Binder variants against a Pseudomonas DUF1353 domain-containing protein

The target, a DUF1353 domain-containing protein from Pseudomonas: MSRTYPYFDAPLDTRYDAEGSRLLGRDHWRVLQPFRLILSKRQWVFVPAGVLTDGGTIPRIALSLVSPWGKLGQAYVMHDQLCEYLSITVDGAPINISRARCDSLLYVALDVLGATKKEIAVVAGAVELYRNLSQANLPSNMSMKRSLESKWM

The starting design, a 73-residue minibinder: GDFRLVFSMANHLRDQGVLDAELAADARRIHRRLFRGEPRARRVFDRYYEAYMDAGDPATAKRIFEELARELR

Here is the predicted structure of the unmutated complex.
């Protein structure tokens, strides 16, 4: 039986990474198993095992209203990965997407994980404000992080 | 129910250069009806979602979105 879209195909499973935290200058965790937000038969957001995450880049305004590591943490980890590469997978290949689409996929993921309409609205407002102030329309680049991720496997 | 999925579709069309002001307004209208929980709007949206996501090119995706918007006029 095919699953109703969208859905996560695996849970978020993380482990604190002391070496990565020391080298990157703040607490980081490793994603221990890959997961995807499955959008359709052909399209998904892929988060590989070995990704280093600091718990998601939630604007400080939203932190007082939502927890980064509760049931919604998987969406934040996914969003950080989206914002770093600005791509999704279509037919097995990376396809560039805008930052605005990365943000709307965050809100989709929050809904999948059971966030309330109010929680999504709070996050959306904070993310949209941050995006407008920071001009965050370019891929993130963090060469030390990527180097550490490539060596983990 | 993922009532935010329509904005992901609209952003995709914008990224492909095929989203005009009318389709942007249609996306907001469809979102509003899904947000209200209208059962017919949900059924119609679900019928078009997979065809949209499986479209092989931007023109086909746009046409499918236009048909969705028309049916929910």
């Amino acid at each position: 039986m095919s699953r109703t879209y969208p859905y996560f195909d695996a849970p978020l499973d993380t482990r604190y990474d002391a070496e990565g935290s020391r080298l990157l200058g703040r607490d980081h965790w490793r994603v221990l198993q890959p997961f995807r937000l499955i959008l359709s038969k052909r399209q998904w957001v892929f988060v590989p095992a070995g990704v280093l995450t600091d718990g998601g880049t939630i604007p400080r305004i939203a932190l007082s209203l939502v927890s980064p590591w509760g049931k919604l943490g998987q969406a934040y980890v996914m969003h950080d990965q989206l914002c770093e590469y600005l791509s999704i997978t279509v037919d097995g290949a990376p396809i560039n997407i805008s930052r605005a689409r990365c943000d709307s996929l965050l809100y989709v993921a929050l809904d999948v994980l059971g966030a309330t309409k109010k929680e999504i609205a709070v996050v959306a407002g904070a993310v949209e404000l941050y995006r407008n102030l920071s001009q965050a329309n370019l891929p993130s680049n963090m060469s030390m992080k990527r180097s550490l991720e490539s060596k983990w496997m | 129910g993922d009532f935010r999925l329509v904005f992901s579709m609209a952003n995709h069309l914008r990224d492909q250069g095929v989203l005009d002001a009318e389709l942007a307004a249609d996306a907001r209208r469809i979102h509003r009806r899904l947000f209200r929980g209208e059962p017919r709007a949900r059924r119609v949206f679900d019928r078009y979602y997979e065809a949209y996501m499986d479209a092989g090119d931007p023109a086909t995706a746009k046409r499918i979105f236009e048909e969705l918007a028309r049916e929910l006029r």

The binder's first helix lies against a helical patch of the target that includes Ala100, Arg101, Ser104, Tyr107, Val108 and Asp111, and reaches the target's loop residue Ser98. Its second helix touches target Lys117. Its third helix and the following loop meet target Tyr5 and the stretch from Leu39 to Gln43.

All structures and binding effects described here are computed, not measured. Each mutant is built from and compared with the current lead, the best binder so far, which is initially the starting design.

1. The mutant p.Arg4Met with p.Asp15Asn is predicted to bind far worse and is set aside. In the current lead's first helix, Arg4 rests against target Tyr107, and Asp15 hydrogen-bonds to target Ser98. Both mutations remove a charge, but the mutant cannot be placed reliably on the target, so the cause is unclear.

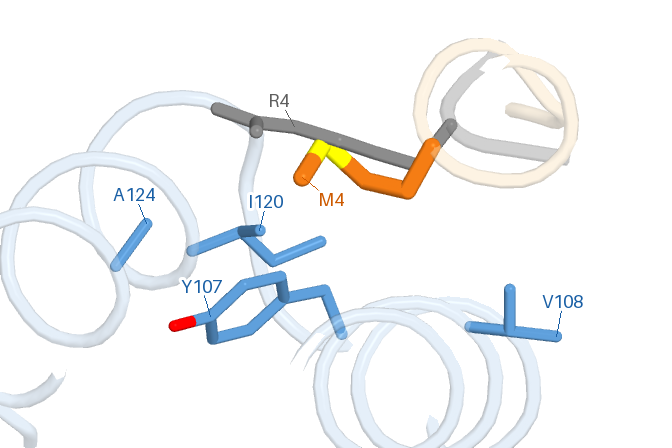
The p.Arg4Met site near target Tyr107, Val108 and Ile120, with the old side chain gray, the new one orange and target residues blue. In every panel, a dashed line is a polar contact in that particular model; a bond that most other predictions lack is treated as absent in the text.

2. Combining p.Glu50Arg and p.Ala55Trp puts the design far behind in the prediction. Binder Glu50, in the third helix, normally lies against target Tyr5, while the loop residue Ala55 makes a backbone hydrogen bond to target Arg42. Charge reversal or added bulk could be responsible, though the mutant's placement is too uncertain to tell.

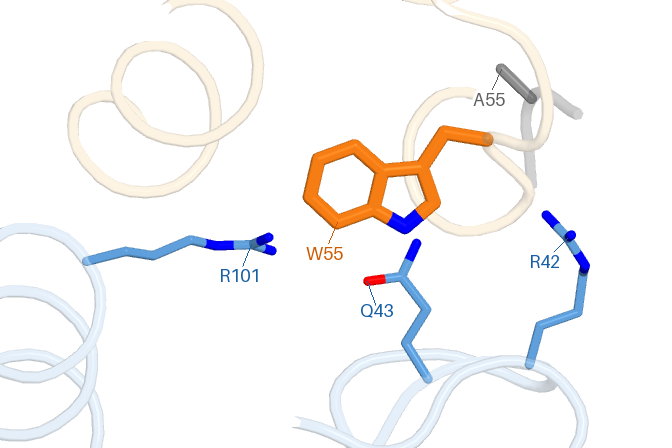
The p.Ala55Trp mutation laid onto the current lead's pose, near target Arg42, Gln43 and Arg101.

3. With p.Asp2Val and p.Asp54Leu, predicted binding is far worse. Binder Asp2 and Asp54, in the first and third helices, make backbone hydrogen bonds to target Asp111 and Arg42, respectively. Hydrophobic replacements may suit these charged surroundings poorly, but no dependable complex emerges to show it.

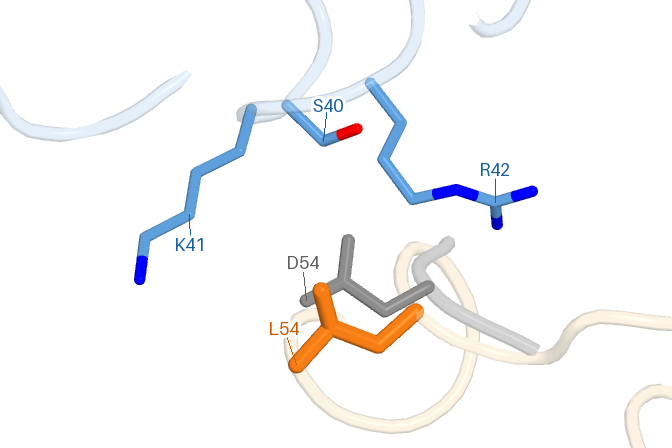
The p.Asp54Leu mutation laid onto the current lead's pose, beside target Ser40, Lys41 and Arg42.

4. The single mutation p.Asp46Arg comes out ahead in the prediction and joins the current lead. Binder Asp46, in the third helix, has no steady partner, whereas arginine hydrogen-bonds to the backbone of target Tyr5. Its longer reach and hydrogen-bond donors probably explain the gain. Elsewhere, binder Arg4 gains contact with target Ile120, and binder Asp2 no longer sits close to the like-charged target Asp111.

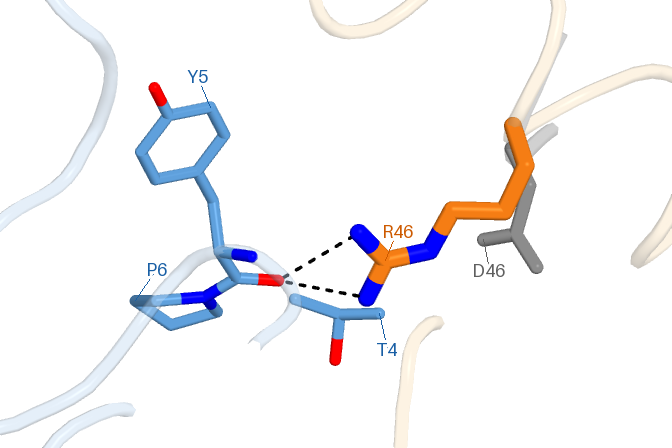
The p.Asp46Arg site with target Thr4, Tyr5 and Pro6.

5. On its own, p.Ala55Gln is predicted to bind worse, so alanine stays. The binder loop loses its backbone hydrogen bond to target Arg42, and glutamine only grazes target Gln43. A small side chain may let this backbone approach more closely.

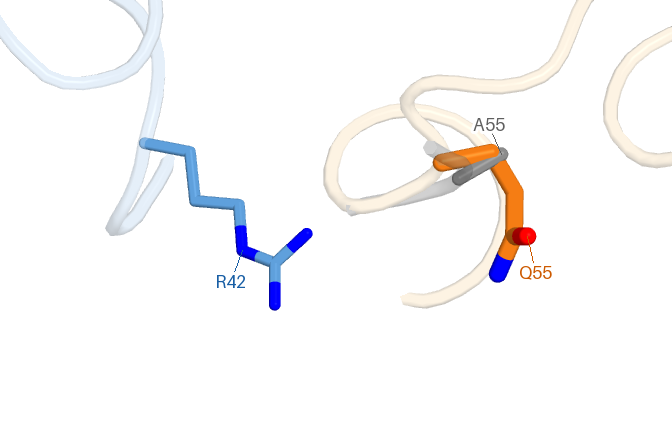
The p.Ala55Gln site beside target Arg42.

6. Together, p.His12Asp and p.Gly56Arg are predicted to bind better, and both are carried forward. In the first helix, Asp12 keeps histidine's contact with target Arg101 and adds a salt bridge to it. In the loop, where glycine scarcely reaches target Arg42, Arg56 lies against that residue despite their like charges and forms a salt bridge with target Asp91. Either new charge pair could supply the benefit.

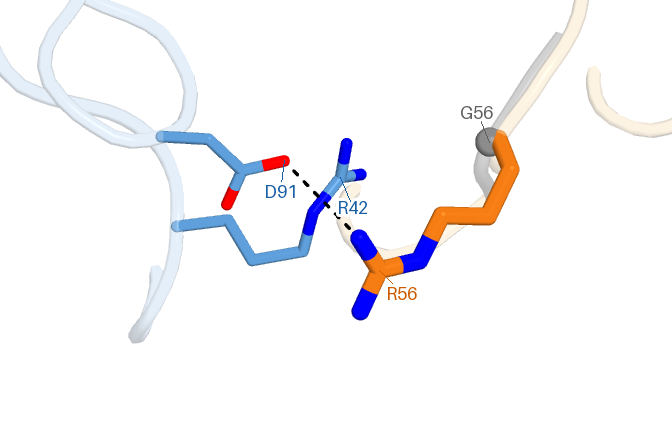
The p.Gly56Arg site with target Arg42 and Asp91.

7. The pair p.Asp15Leu and p.Glu50Ser falls far behind in the prediction. Leucine cannot reproduce the side-chain hydrogen bonding of binder Asp15 to target Ser98, and serine offers target Tyr5 less surface than glutamate does. These are only possible causes, since the mutant has no reliable modelled position.

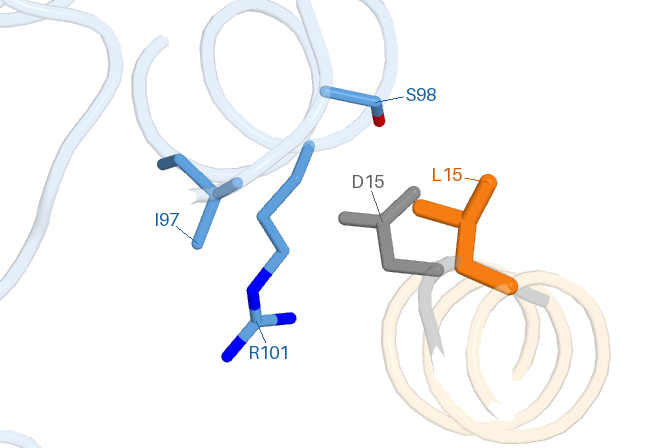
The p.Asp15Leu site near target Ile97, Ser98 and Arg101.

8. A mutant carrying p.Arg4Lys and p.Leu5Phe is predicted to bind far worse. Lysine keeps arginine's contacts with target Tyr107 and Ile120 but not Asp111, which also loses its hydrogen bond to the backbone of binder Gly1. Phenylalanine, next along the first helix, meets target Pro6 and Val108 as leucine does. The shorter lysine or the bulkier ring may unsettle this end of the helix.

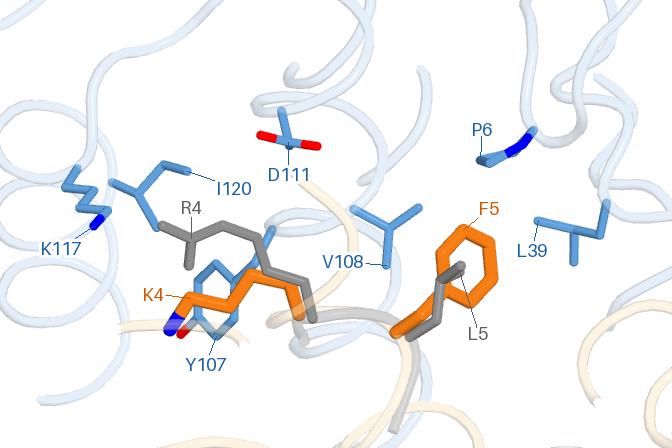
The p.Arg4Lys and p.Leu5Phe sites among target Pro6, Tyr107, Val108, Asp111 and Ile120.

9. Introducing p.Phe7Tyr and p.Asp15His leaves the prediction about the same, and the current lead stands. Either ring at position 7 of the first helix only brushes target Ser104. His15 trades hydrogen bonding with target Ser98 for a bond to Asn96 and lies along target residues 96 to 98, apparently an even exchange.

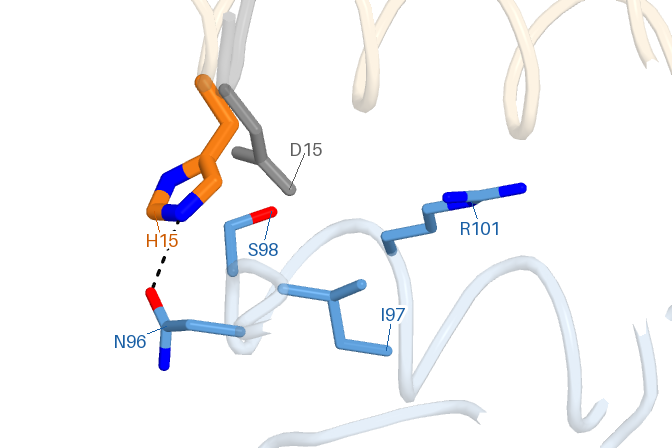
The p.Asp15His site with target Asn96, Ile97, Ser98 and Arg101.

10. The mutant p.Asn11His with p.Phe35Tyr comes out roughly level in the prediction and is not kept. In the first helix, His11 stays against target Ala100 and Arg101 but lacks asparagine's hydrogen bonds to Ala100 and Ser104, which suggests that those bonds are dispensable. In the second helix, Tyr35 touches target Lys117 as phenylalanine does.

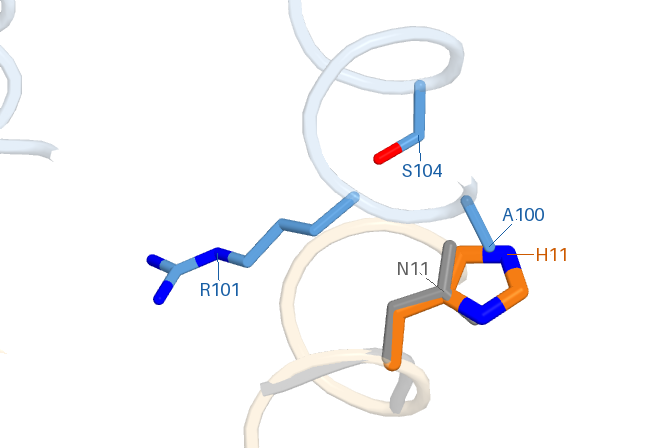
The p.Asn11His site with target Ala100, Arg101 and Ser104.

11. With p.Phe7Ala and p.Ser8Asp, the design is predicted to bind better and becomes the current lead. Binder position 7 remains marginal to the interface. Its neighbor Ser8 only skims target Arg101, Ser104 and Leu105, but Asp8 settles against them, forming a salt bridge to Arg101 and a hydrogen bond to Ser104. That chemistry suits the patch, although neither mutation is tested alone.

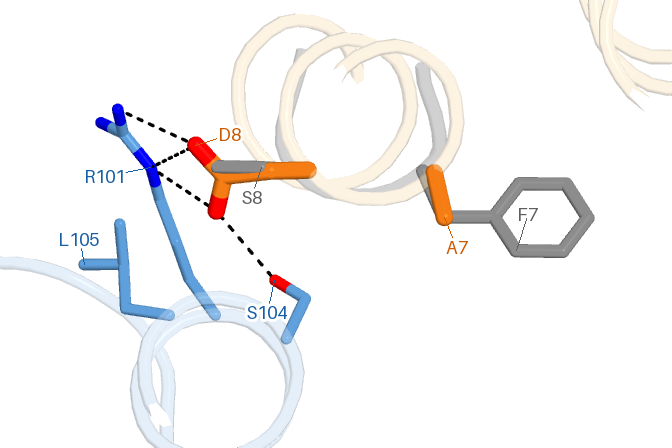
The p.Ser8Asp and p.Phe7Ala sites with target Arg101, Ser104 and Leu105.

12. Made alone, p.Asp15His changes predicted binding little, so aspartate remains. Histidine again gives up hydrogen bonding to target Ser98, bonds to Asn96 and touches Ile97. This target loop seems to accept alternative polar partners.

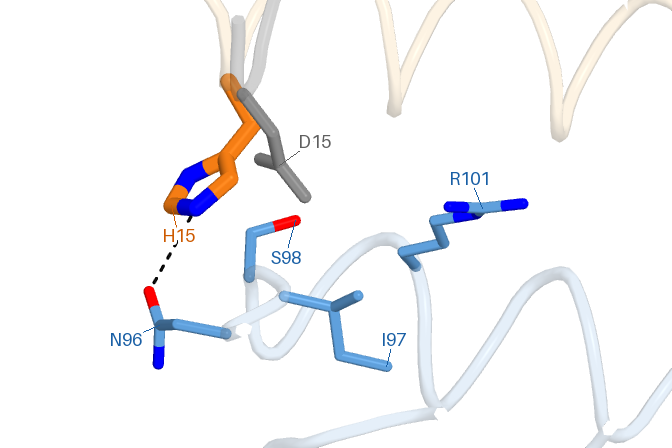
The p.Asp15His site beside target Asn96, Ile97, Ser98 and Arg101.

13. The prediction for p.Glu50Asp is about even with the current lead, which keeps glutamate. The shorter acid nearly loses touch with target Tyr5, so close contact here appears unnecessary. Meanwhile, target Arg42 gains a backbone hydrogen bond from binder Met53 and loses its packing against binder Asp54.

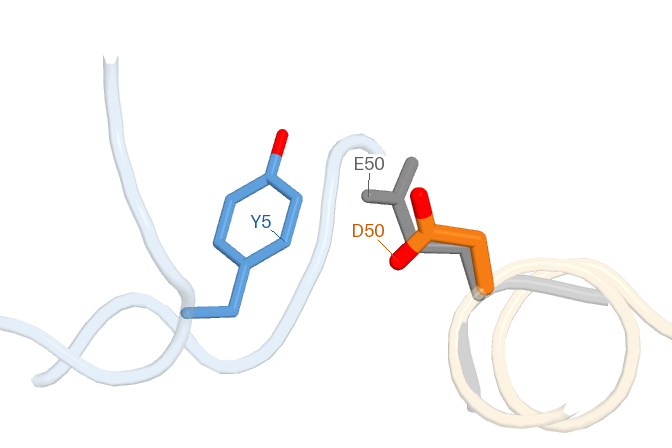
The p.Glu50Asp site beside target Tyr5.

14. Pairing p.Ala7Thr with p.Tyr49Phe gives far worse predicted binding. Binder Ala7 has little contact, but Tyr49, in the third helix, lies against target Tyr5 and hydrogen-bonds to the backbone of target Leu39. Losing its hydroxyl is a plausible cause, though the mutant yields no trustworthy complex to inspect.

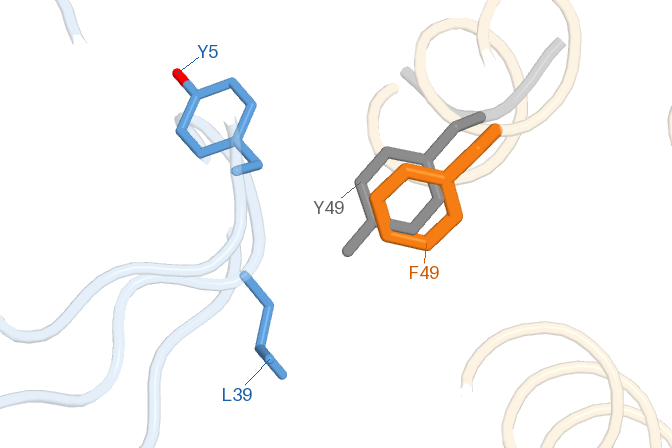
The p.Tyr49Phe mutation laid onto the current lead's pose, with target Tyr5 and Leu39.

15. The combination of p.Glu50Phe and p.Arg56Trp comes out far behind in the prediction. It removes the acid beside target Tyr5 and the positive charge that pairs with target Asp91. The mutant's position is uncertain, leaving open whether lost charges or added rings matter more.

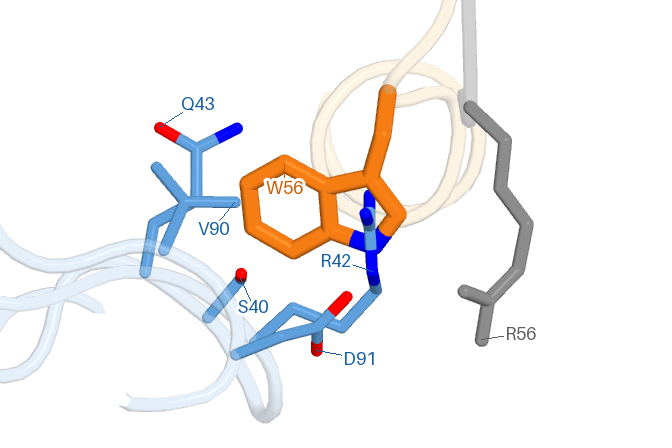
The p.Arg56Trp mutation laid onto the current lead's pose, near target Arg42, Gln43, Val90 and Asp91.

16. For p.Asp12Tyr with p.Tyr49Val, predicted binding is far worse. Tyr12 still touches target Arg101 but forms no salt bridge, and Val49 loses the contacts with target Tyr5 and Leu39. Binder Asp8 and Asn11 also lose their packing against Arg101, suggesting a wider loosening.

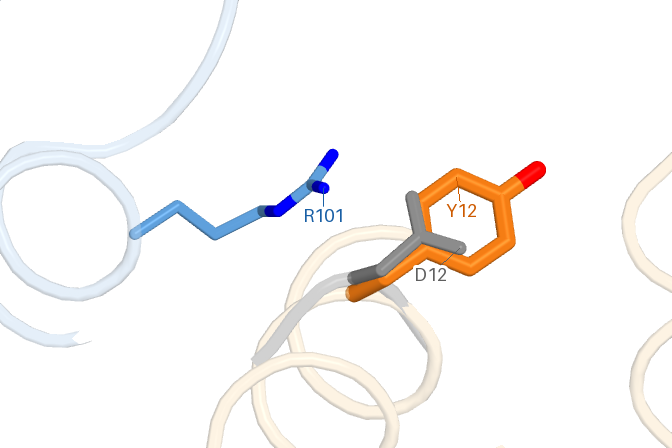
The p.Asp12Tyr site beside target Arg101.

17. The mutant p.Asn11Trp with p.Asp54Gln is predicted to bind worse. Gln54 preserves the contacts with target Arg42. Trp11 stays against target Ala100 and Arg101 without asparagine's hydrogen bonds, and binder Asp8 loses packing against target Ser104. Histidine gives up the same bonds with little effect, so tryptophan's bulk or the lost charge at position 54 seems a likelier cause.

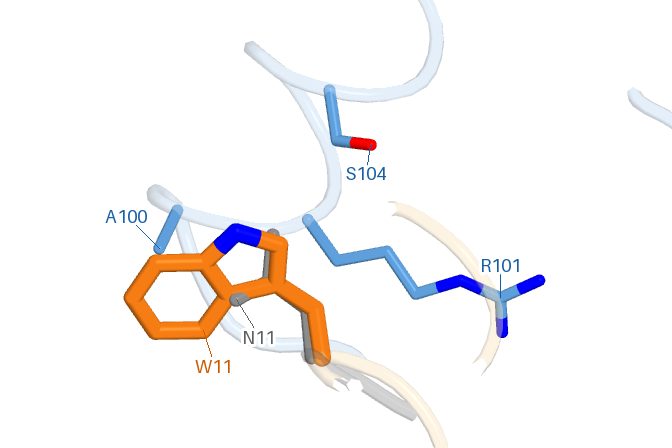
The p.Asn11Trp site with target Ala100, Arg101 and Ser104.

18. Making p.Arg14Asn and p.Asp15Gln produces no clear change in the prediction, and neither is kept. Position 14 of the first helix has no steady target contact before or after. Gln15 hydrogen-bonds to the backbone of target Asn96 and Ser98, apparently standing in for aspartate. Binder Asp54 gains a salt bridge to target Lys41, while binder Asp8 loses packing against target Arg101.

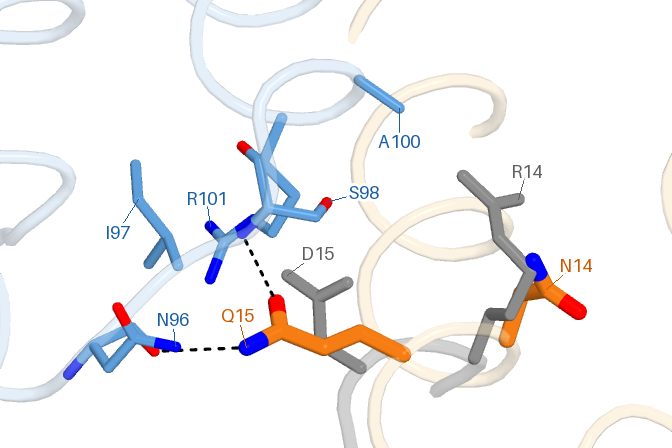
The p.Asp15Gln and p.Arg14Asn sites near target Asn96, Ile97 and Ser98.

19. With p.Leu5Phe and p.Arg46Lys, the design lands far behind in the prediction. Phe5 retains contact with target Pro6 and Val108, but Lys46 loses arginine's hydrogen bond to target Tyr5, and binder Met53 loses packing against target Ser40 and Gln43. Positive charge alone may not suffice at position 46, although the larger ring could also be at fault.

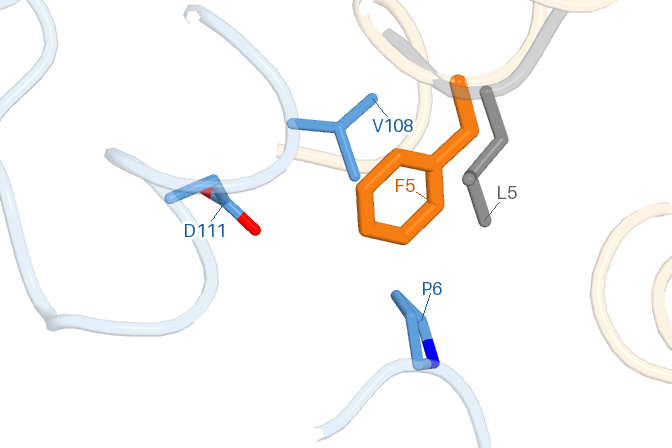
The p.Leu5Phe site with target Pro6, Val108 and Asp111.

The best design overall is mutant 11, which carries p.Phe7Ala, p.Ser8Asp, p.His12Asp, p.Asp46Arg and p.Gly56Arg. It is predicted to bind far better than the starting design, with a confidently modelled interface.

Its sequence: GDFRLVADMANDLRDQGVLDAELAADARRIHRRLFRGEPRARRVFRRYYEAYMDARDPATAKRIFEELARELR

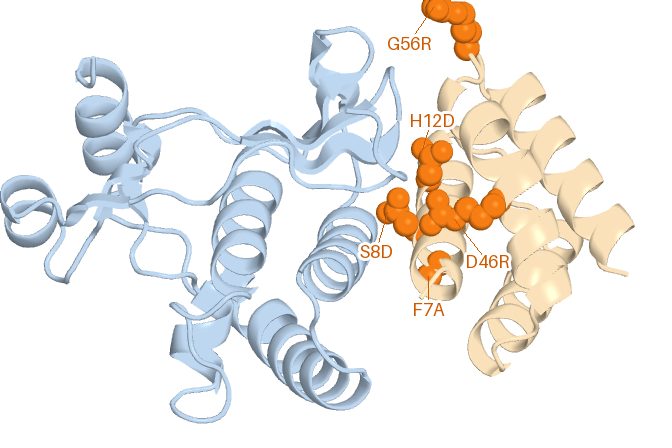
The final complex, with the target pale blue, the binder pale orange and side chains that differ from the start as orange spheres.

Against this target, the predictions favor acids at binder positions 8 and 12, both paired with target Arg101. They also favor arginine at 46, reaching the backbone of target Tyr5, and at 56, paired with target Asp91. Only the benefit of Arg46 is isolated by a single mutation.

The rest of the favored interface keeps binder Arg4 and Leu5 against the target surface around Tyr107 and Val108, and aromatic residues at 3 and 35 against target Lys117. Binder Tyr49 links target Tyr5 and Leu39, while binder Met53, Asp54 and a small Ala55 follow the target segment around Arg42. There is some latitude at binder position 15, which accepts histidine or glutamine, at 11, which accepts histidine, and at 50, which accepts either acid.

The predictions argue against enlarging binder Ala55. With less certainty, because the evidence comes from paired mutations, they also discourage phenylalanine at 5, tryptophan at 11, removing the hydroxyl of Tyr49, removing the acid at 12, 50 or 54, and replacing arginine at 4, 46 or 56, even with lysine at the first two.